Student: How can a binder grip a site where an exposed, largely nonpolar loop lies among charged and polar side chains? The target is a RimI-like ribosomal protein S18 acetylase from Listeriaceae, and the design is an 83-residue minibinder.

Target: MPIHITSQTESDIPELWEIEKSVMIKGTTPHVVSENDYEQFKKDVMRQNMLVARNEDGIILGSLVYHSPGLAPSRQKQWLFGMSVAKHAQGQGVGRQLIEHLIELGKQNGIGKIALRVMAANTNALHFYQHLGFEQEAYFKREFWLEDTWMDDYQLAYYLD

Starting design: MEFIFEVTVDGRLETYSLARLVDEEGRRVVRVRRVTDDGTITTITLPADATKDEIFEAIDRTADARAAKAIQRHKDELEEFLS

Tutor: It has to cover nonpolar surface while finding partners for the polar groups it buries. All structures and binding effects here are computed, not measured, and may be mistaken.

Student: The first trial makes A68S, K69S, R73Y and H74E in the binder. On the target, A68 touches P69, K69 touches H67, H74 hydrogen-bonds to R47, and R73 meets D44, R47 and Q48. Does this sacrifice predicted binding strength?

Tutor: Yes, a great deal is predicted to go, and no reliable pose remains. Glutamate might suit target R47, but R73's salt bridge to target D44 is removed. No single replacement can be blamed.

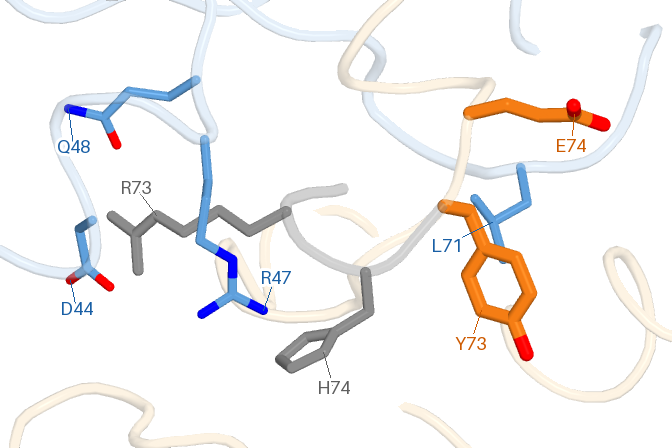
R73Y and H74E overlaid on the earlier pose near target D44, R47 and Q48, with old side chains gray, new ones orange and target residues blue. The close-ups each come from a single predicted structure, whose polar contacts are dashed; the discussion ignores those that don't recur across predictions.

Student: Binder loop residue D10 touches and hydrogen-bonds to target H31. Comment on whether D10E favours or disfavours binding.

Tutor: It strongly disfavours predicted binding, leaving the placement uncertain. The charge is unchanged, so the extra methylene may misplace the carboxylate.

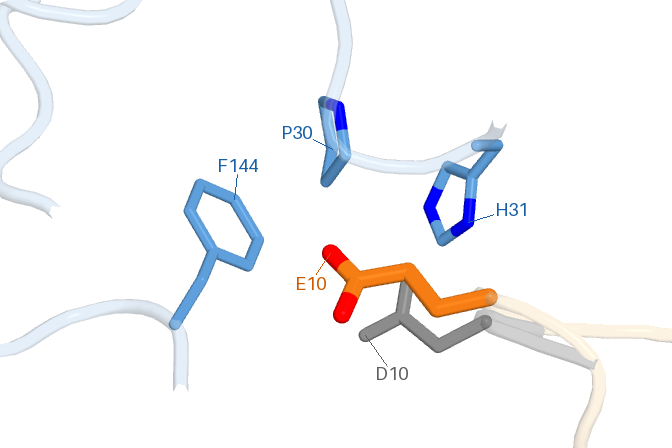
D10E overlaid on the earlier pose beside target P30 and H31.

Student: Tell me whether F56I with R73K affects binding. Binder F56, in the first helix, rests on target L71, while R73, in the second, pairs with target D44 and hydrogen-bonds to Q48.

Tutor: It seems to: modelled binding weakens sharply, with no dependable pose. Isoleucine may cover less of the leucine, and lysine may not reproduce arginine's hydrogen bonds.

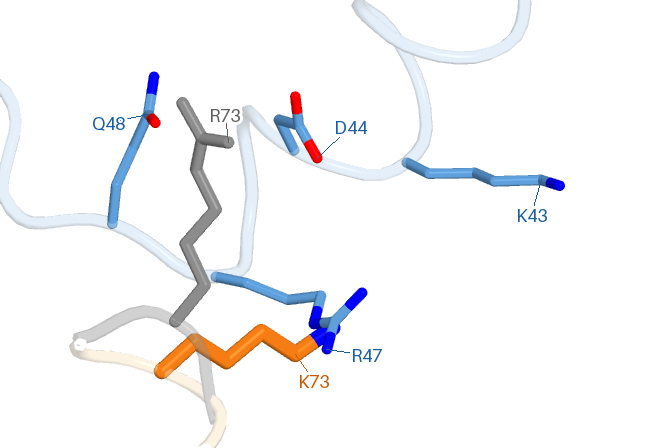
R73K overlaid on the earlier pose near target D44, R47 and Q48.

Student: Binder I41, in a strand, and A65, in the second helix, lack steady target contacts. Do I41T and A65Y sacrifice strength?

Tutor: No, predicted strength improves, and both enter the working design. Y65 lies against target R117 and hydrogen-bonds to it, although binder D10 loses a hydrogen bond to target H31. The tyrosine's reach plausibly helps, but its effect isn't isolated.

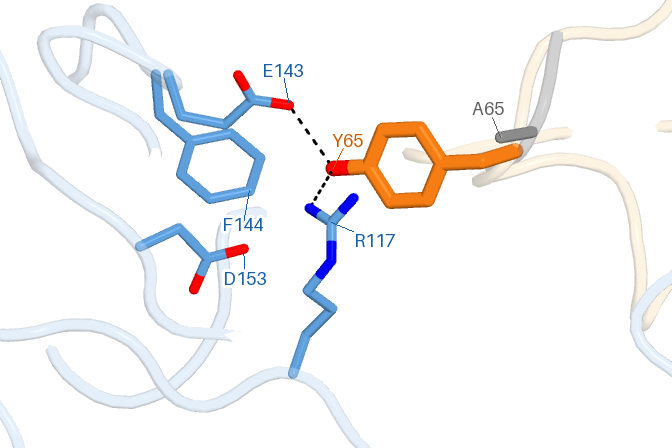
A65Y beside target R117, E143, F144 and D153.

Student: Binder D60 touches target G70 and L71 and hydrogen-bonds to the backbone of L71 and A72. Binder K69 touches target V65 and H67. Does D60W with K69S favour or disfavour binding?

Tutor: The pair heavily disfavours computed binding, and no clear pose emerges. Tryptophan probably cannot replace a small carboxylate that accepts backbone hydrogen bonds.

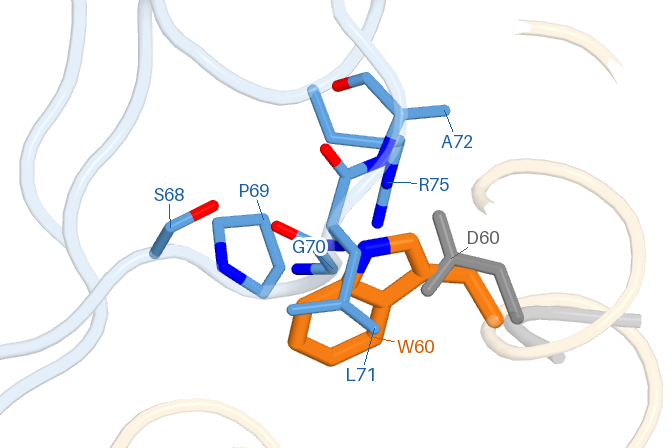
D60W overlaid on the earlier pose against target G70, L71 and A72.

Student: Tell me whether D60Y alone, facing that same backbone, affects binding.

Tutor: It seems to: predicted binding is far weaker, without a settled pose. This isolates position 60 and suggests that a hydroxyl on a bulky ring is no substitute for aspartate.

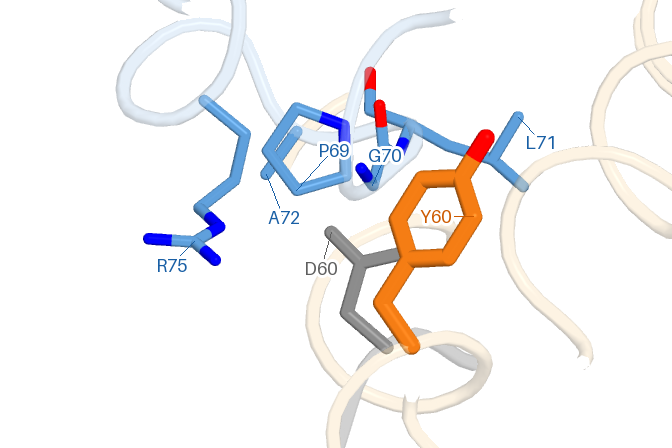
D60Y overlaid on the earlier pose against target G70, L71 and A72.

Student: Does F56P, removing the ring that rests on target L71, sacrifice strength?

Tutor: Yes, the expected loss is large, and the binder cannot be placed reliably. Proline offers less nonpolar surface and may also distort the first helix.

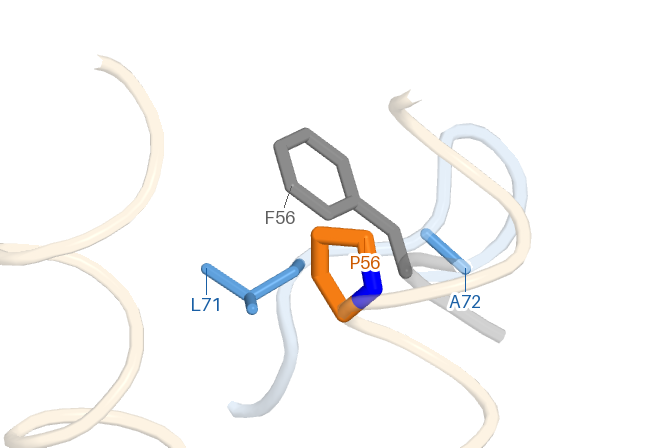
F56P overlaid on the earlier pose near target L71 and A72.

Student: Comment on E57D, R66M, Q72K and K75L together. On the target, E57 touches A72, R66 grazes E143 and F144, and K75 touches L71. Binder Q72 meets target H67 and S68 and hydrogen-bonds to the G70 backbone.

Tutor: They strongly disfavour predicted binding, leaving no trustworthy pose. Losing glutamine's backbone bond is one possible cause among several.

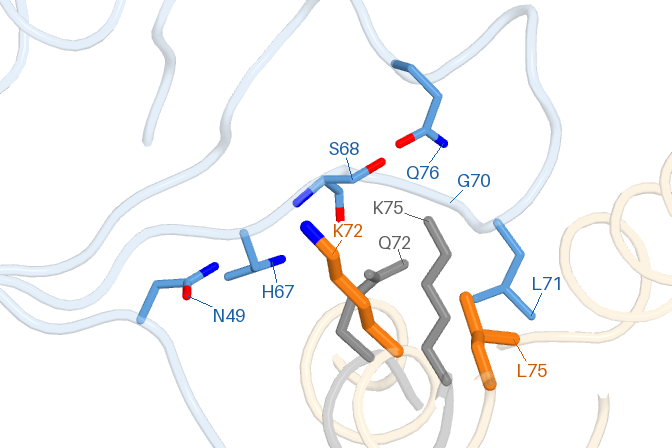
Q72K and K75L overlaid on the earlier pose near target H67, G70 and L71.

Student: Binder D10 now touches target P30 and H31, with a backbone hydrogen bond to H31, and Y65 holds target R117. Tell me whether D10E with Y65S affects binding.

Tutor: It seems to: computed binding falls steeply and the pose is uncertain. Serine probably cannot reach the arginine, but D10E is already damaging alone in the starting design.

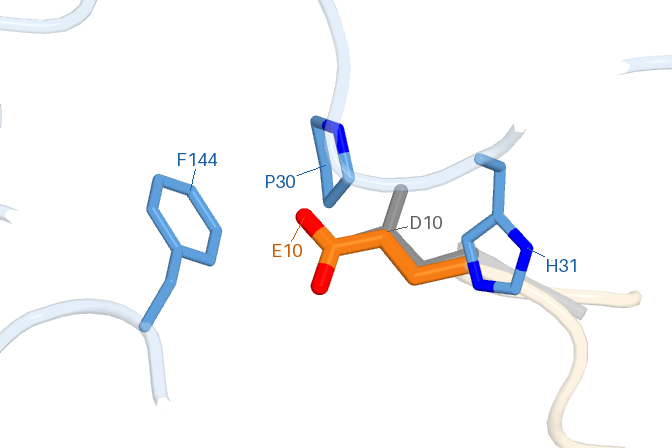
D10E overlaid on the earlier pose near target P30, H31 and F144.

Student: In the first helix, D53 touches target P73 and E57 touches target A72. Do D53L and E57S sacrifice strength?

Tutor: Yes, predicted strength drops. L53 still meets the proline, while S57 only brushes the alanine. Shorter reach or serine's weaker helix preference could contribute, as could the loss of two negative charges.

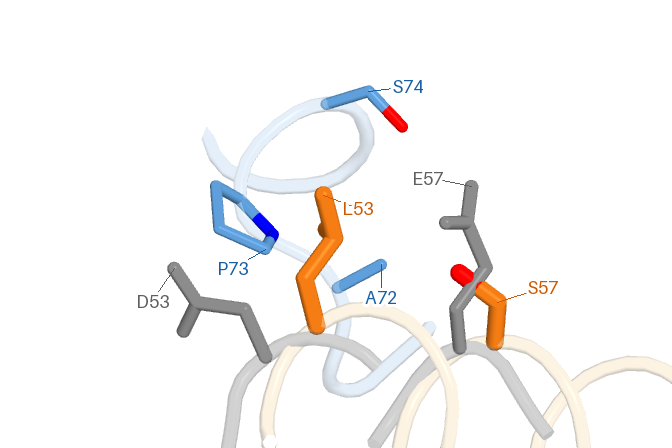
D53L and E57S beside target A72, P73 and S74.

Student: Does E57V with K69Y favour or disfavour binding? E57 lies against target A72, and K69 against target V65 and H67.

Tutor: The pair greatly disfavours modelled binding, with no convincing pose. Valine suits helices poorly and tyrosine may crowd the target's strand, though neither is tested alone.

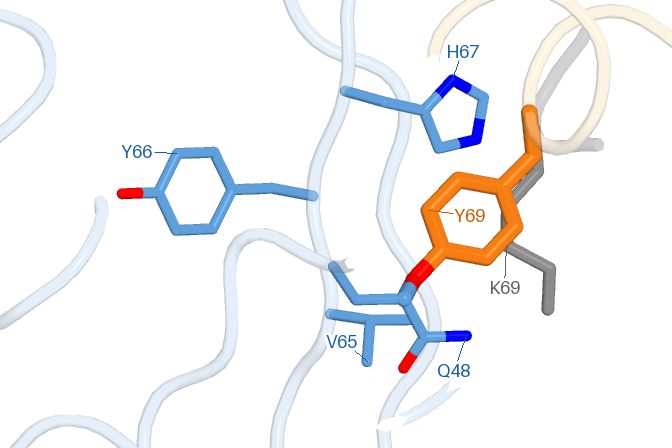
K69Y near target V65, Y66 and H67.

Student: Tell me whether D10I, T62I, K69G and A70G affect binding. D10 meets target P30 and H31, and K69 meets target V65 and H67. The binder's helical T62 and A70 have no steady contact.

Tutor: They seem to: predicted binding improves, and all four join the working design. I10 sits against target P30 and F144, plausibly a good match for a nonpolar side chain. G69 only grazes target H67, binder I62 and G70 make no lasting contact, and Q72 leaves target S68. The credit belongs to the set.

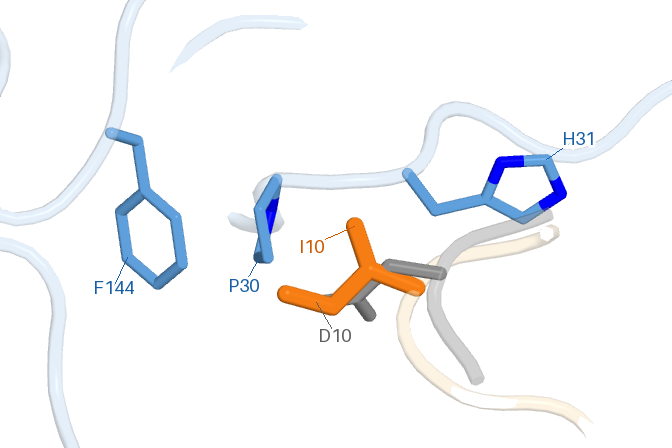
D10I beside target P30, H31 and F144.

Student: Binder L78, in the second helix, just brushes target L71. Does L78I sacrifice strength?

Tutor: No, predicted strength is about preserved, and the working design keeps leucine. I78 makes the same glancing contact, though binder E57 loses touch with target A72. This peripheral position seems to accept either shape.

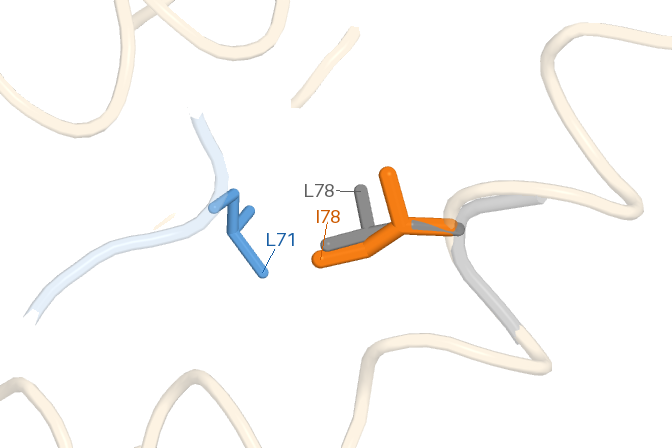
L78I near target L71.

Student: Comment on R66M, A68L, R73P and E77D. Binder R66, R73 and E77 form salt bridges with target E143, D44 and R47 respectively. R66 also sits near the like-charged target R117, and A68 touches target P69.

Tutor: They severely disfavour predicted binding, and the pose is unresolved. Proline may break the second helix, with disrupted charge pairs or a crowded leucine perhaps adding to the cost.

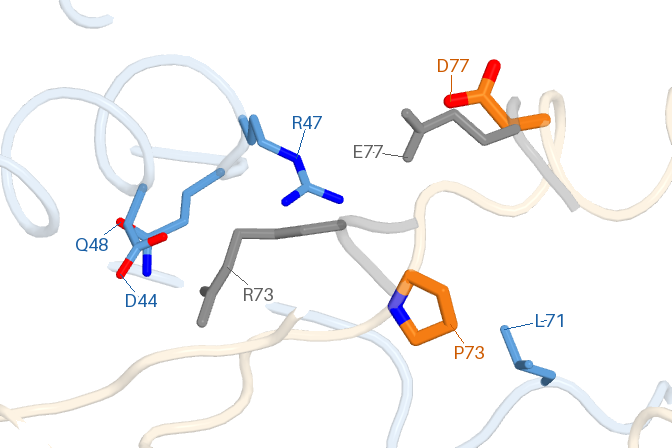
R73P and E77D near target D44, R47 and Q48.

Student: Binder K75, in the second helix, lies along target L71. Tell me whether K75G affects binding.

Tutor: It seems to: predicted binding weakens. G75 has no steady contact, and binder E57 loses target A72. Lysine's hydrocarbon stretch probably helps enclose the leucine, and glycine may loosen the helix.

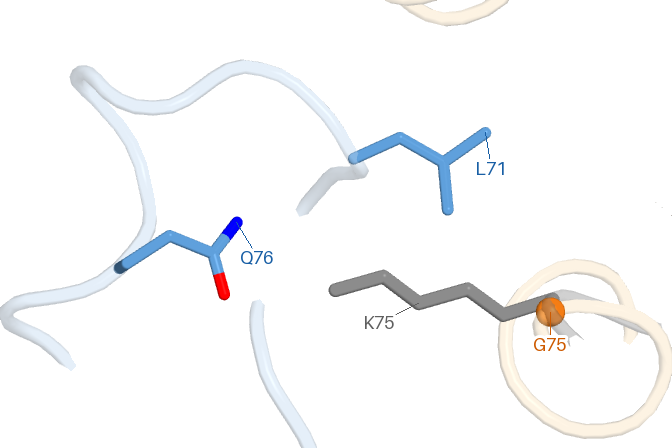
K75G near target L71 and Q76.

Student: Binder D53 rests on target P73, and Y65 on target R117. Does D53N with Y65R sacrifice strength?

Tutor: No, predicted strength is roughly preserved, and the working design keeps D53 and Y65. N53 retains the proline contact, while R65 skims target R117 and F140. The contacts don't explain why giving up the ring costs so little.

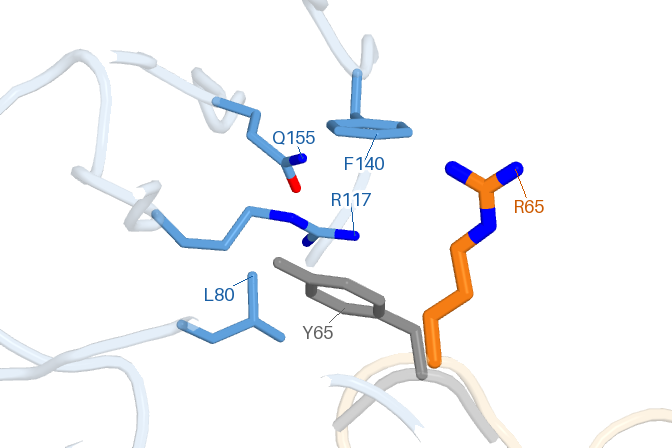
Y65R near target L80, R117 and F140.

Student: Binder R73 lies across target D44, R47 and Q48, with a salt bridge to D44 and a hydrogen bond to Q48. Comment on whether R73F favours or disfavours binding.

Tutor: It favours predicted binding and enters the working design. F73 covers the same residues without those polar bonds. Binder E77 also loses its salt bridge to target R47, and Q72 its contact with target H67. A flat ring may fit well here while avoiding a positive charge beside the target's arginine. The earlier tyrosine comes with three other replacements, so it doesn't rule out aromatics.

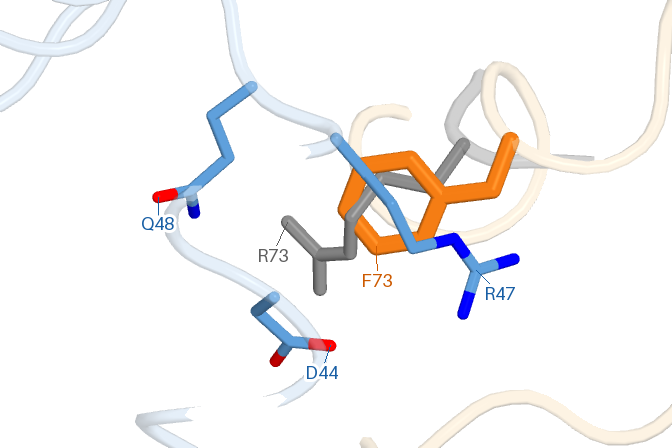
R73F against target D44, R47 and Q48.

Student: Tell me whether D53I, I59N, Q72K and L78Q affect binding. On the target, D53 touches P73, I59 touches L71, L78 grazes L71, and Q72 hydrogen-bonds to the G70 backbone.

Tutor: They seem to: predicted binding is much weaker, with no secure pose. Polar side chains probably suit the leucine poorly, and lysine may forfeit the backbone bond.

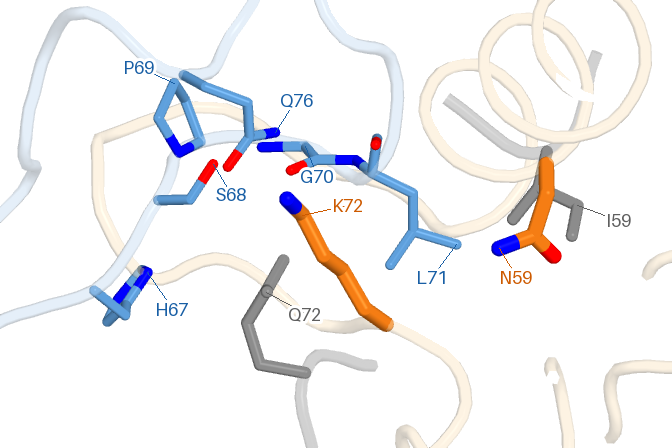
Q72K and I59N overlaid on the earlier pose near target G70 and L71.

Student: Which design comes out best overall?

Tutor: The one carrying D10I, I41T, T62I, A65Y, K69G, A70G and R73F. It is predicted to bind far better than the start, with a confidently modelled interface.

Final design: MEFIFEVTVIGRLETYSLARLVDEEGRRVVRVRRVTDDGTTTTITLPADATKDEIFEAIDRIADYRAAGGIQFHKDELEEFLS

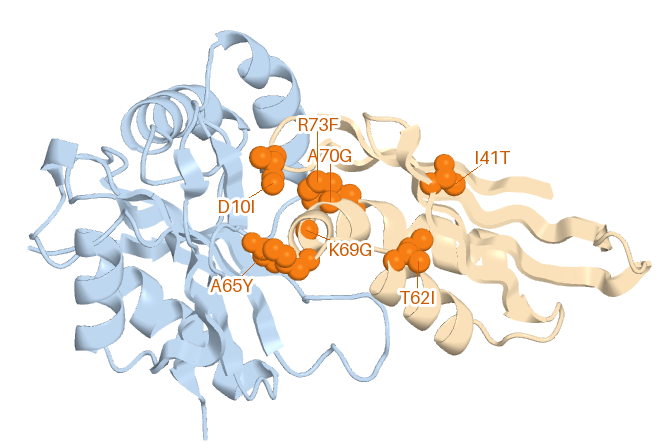
The final complex, with the target pale blue, the binder pale orange and side chains that differ from the start as orange spheres.

Student: What does this target want from a binder?

Tutor: The predictions favour enclosing target L71 with binder F56, I59, I71 and the long chain of K75, while D60 and Q72 hydrogen-bond to that target loop's backbone. Single replacements support F56, D60 and K75 most directly.

Around this core, they favour phenylalanine at 73 against the target helix. With less certainty, they favour a nonpolar residue at 10 near target P30 and tyrosine at 65 against target R117, although arginine there fares similarly alongside D53N. They argue against bulky rings at 60, glutamate at 10, prolines in the contacting helices, and stripping the nonpolar cover from target L71.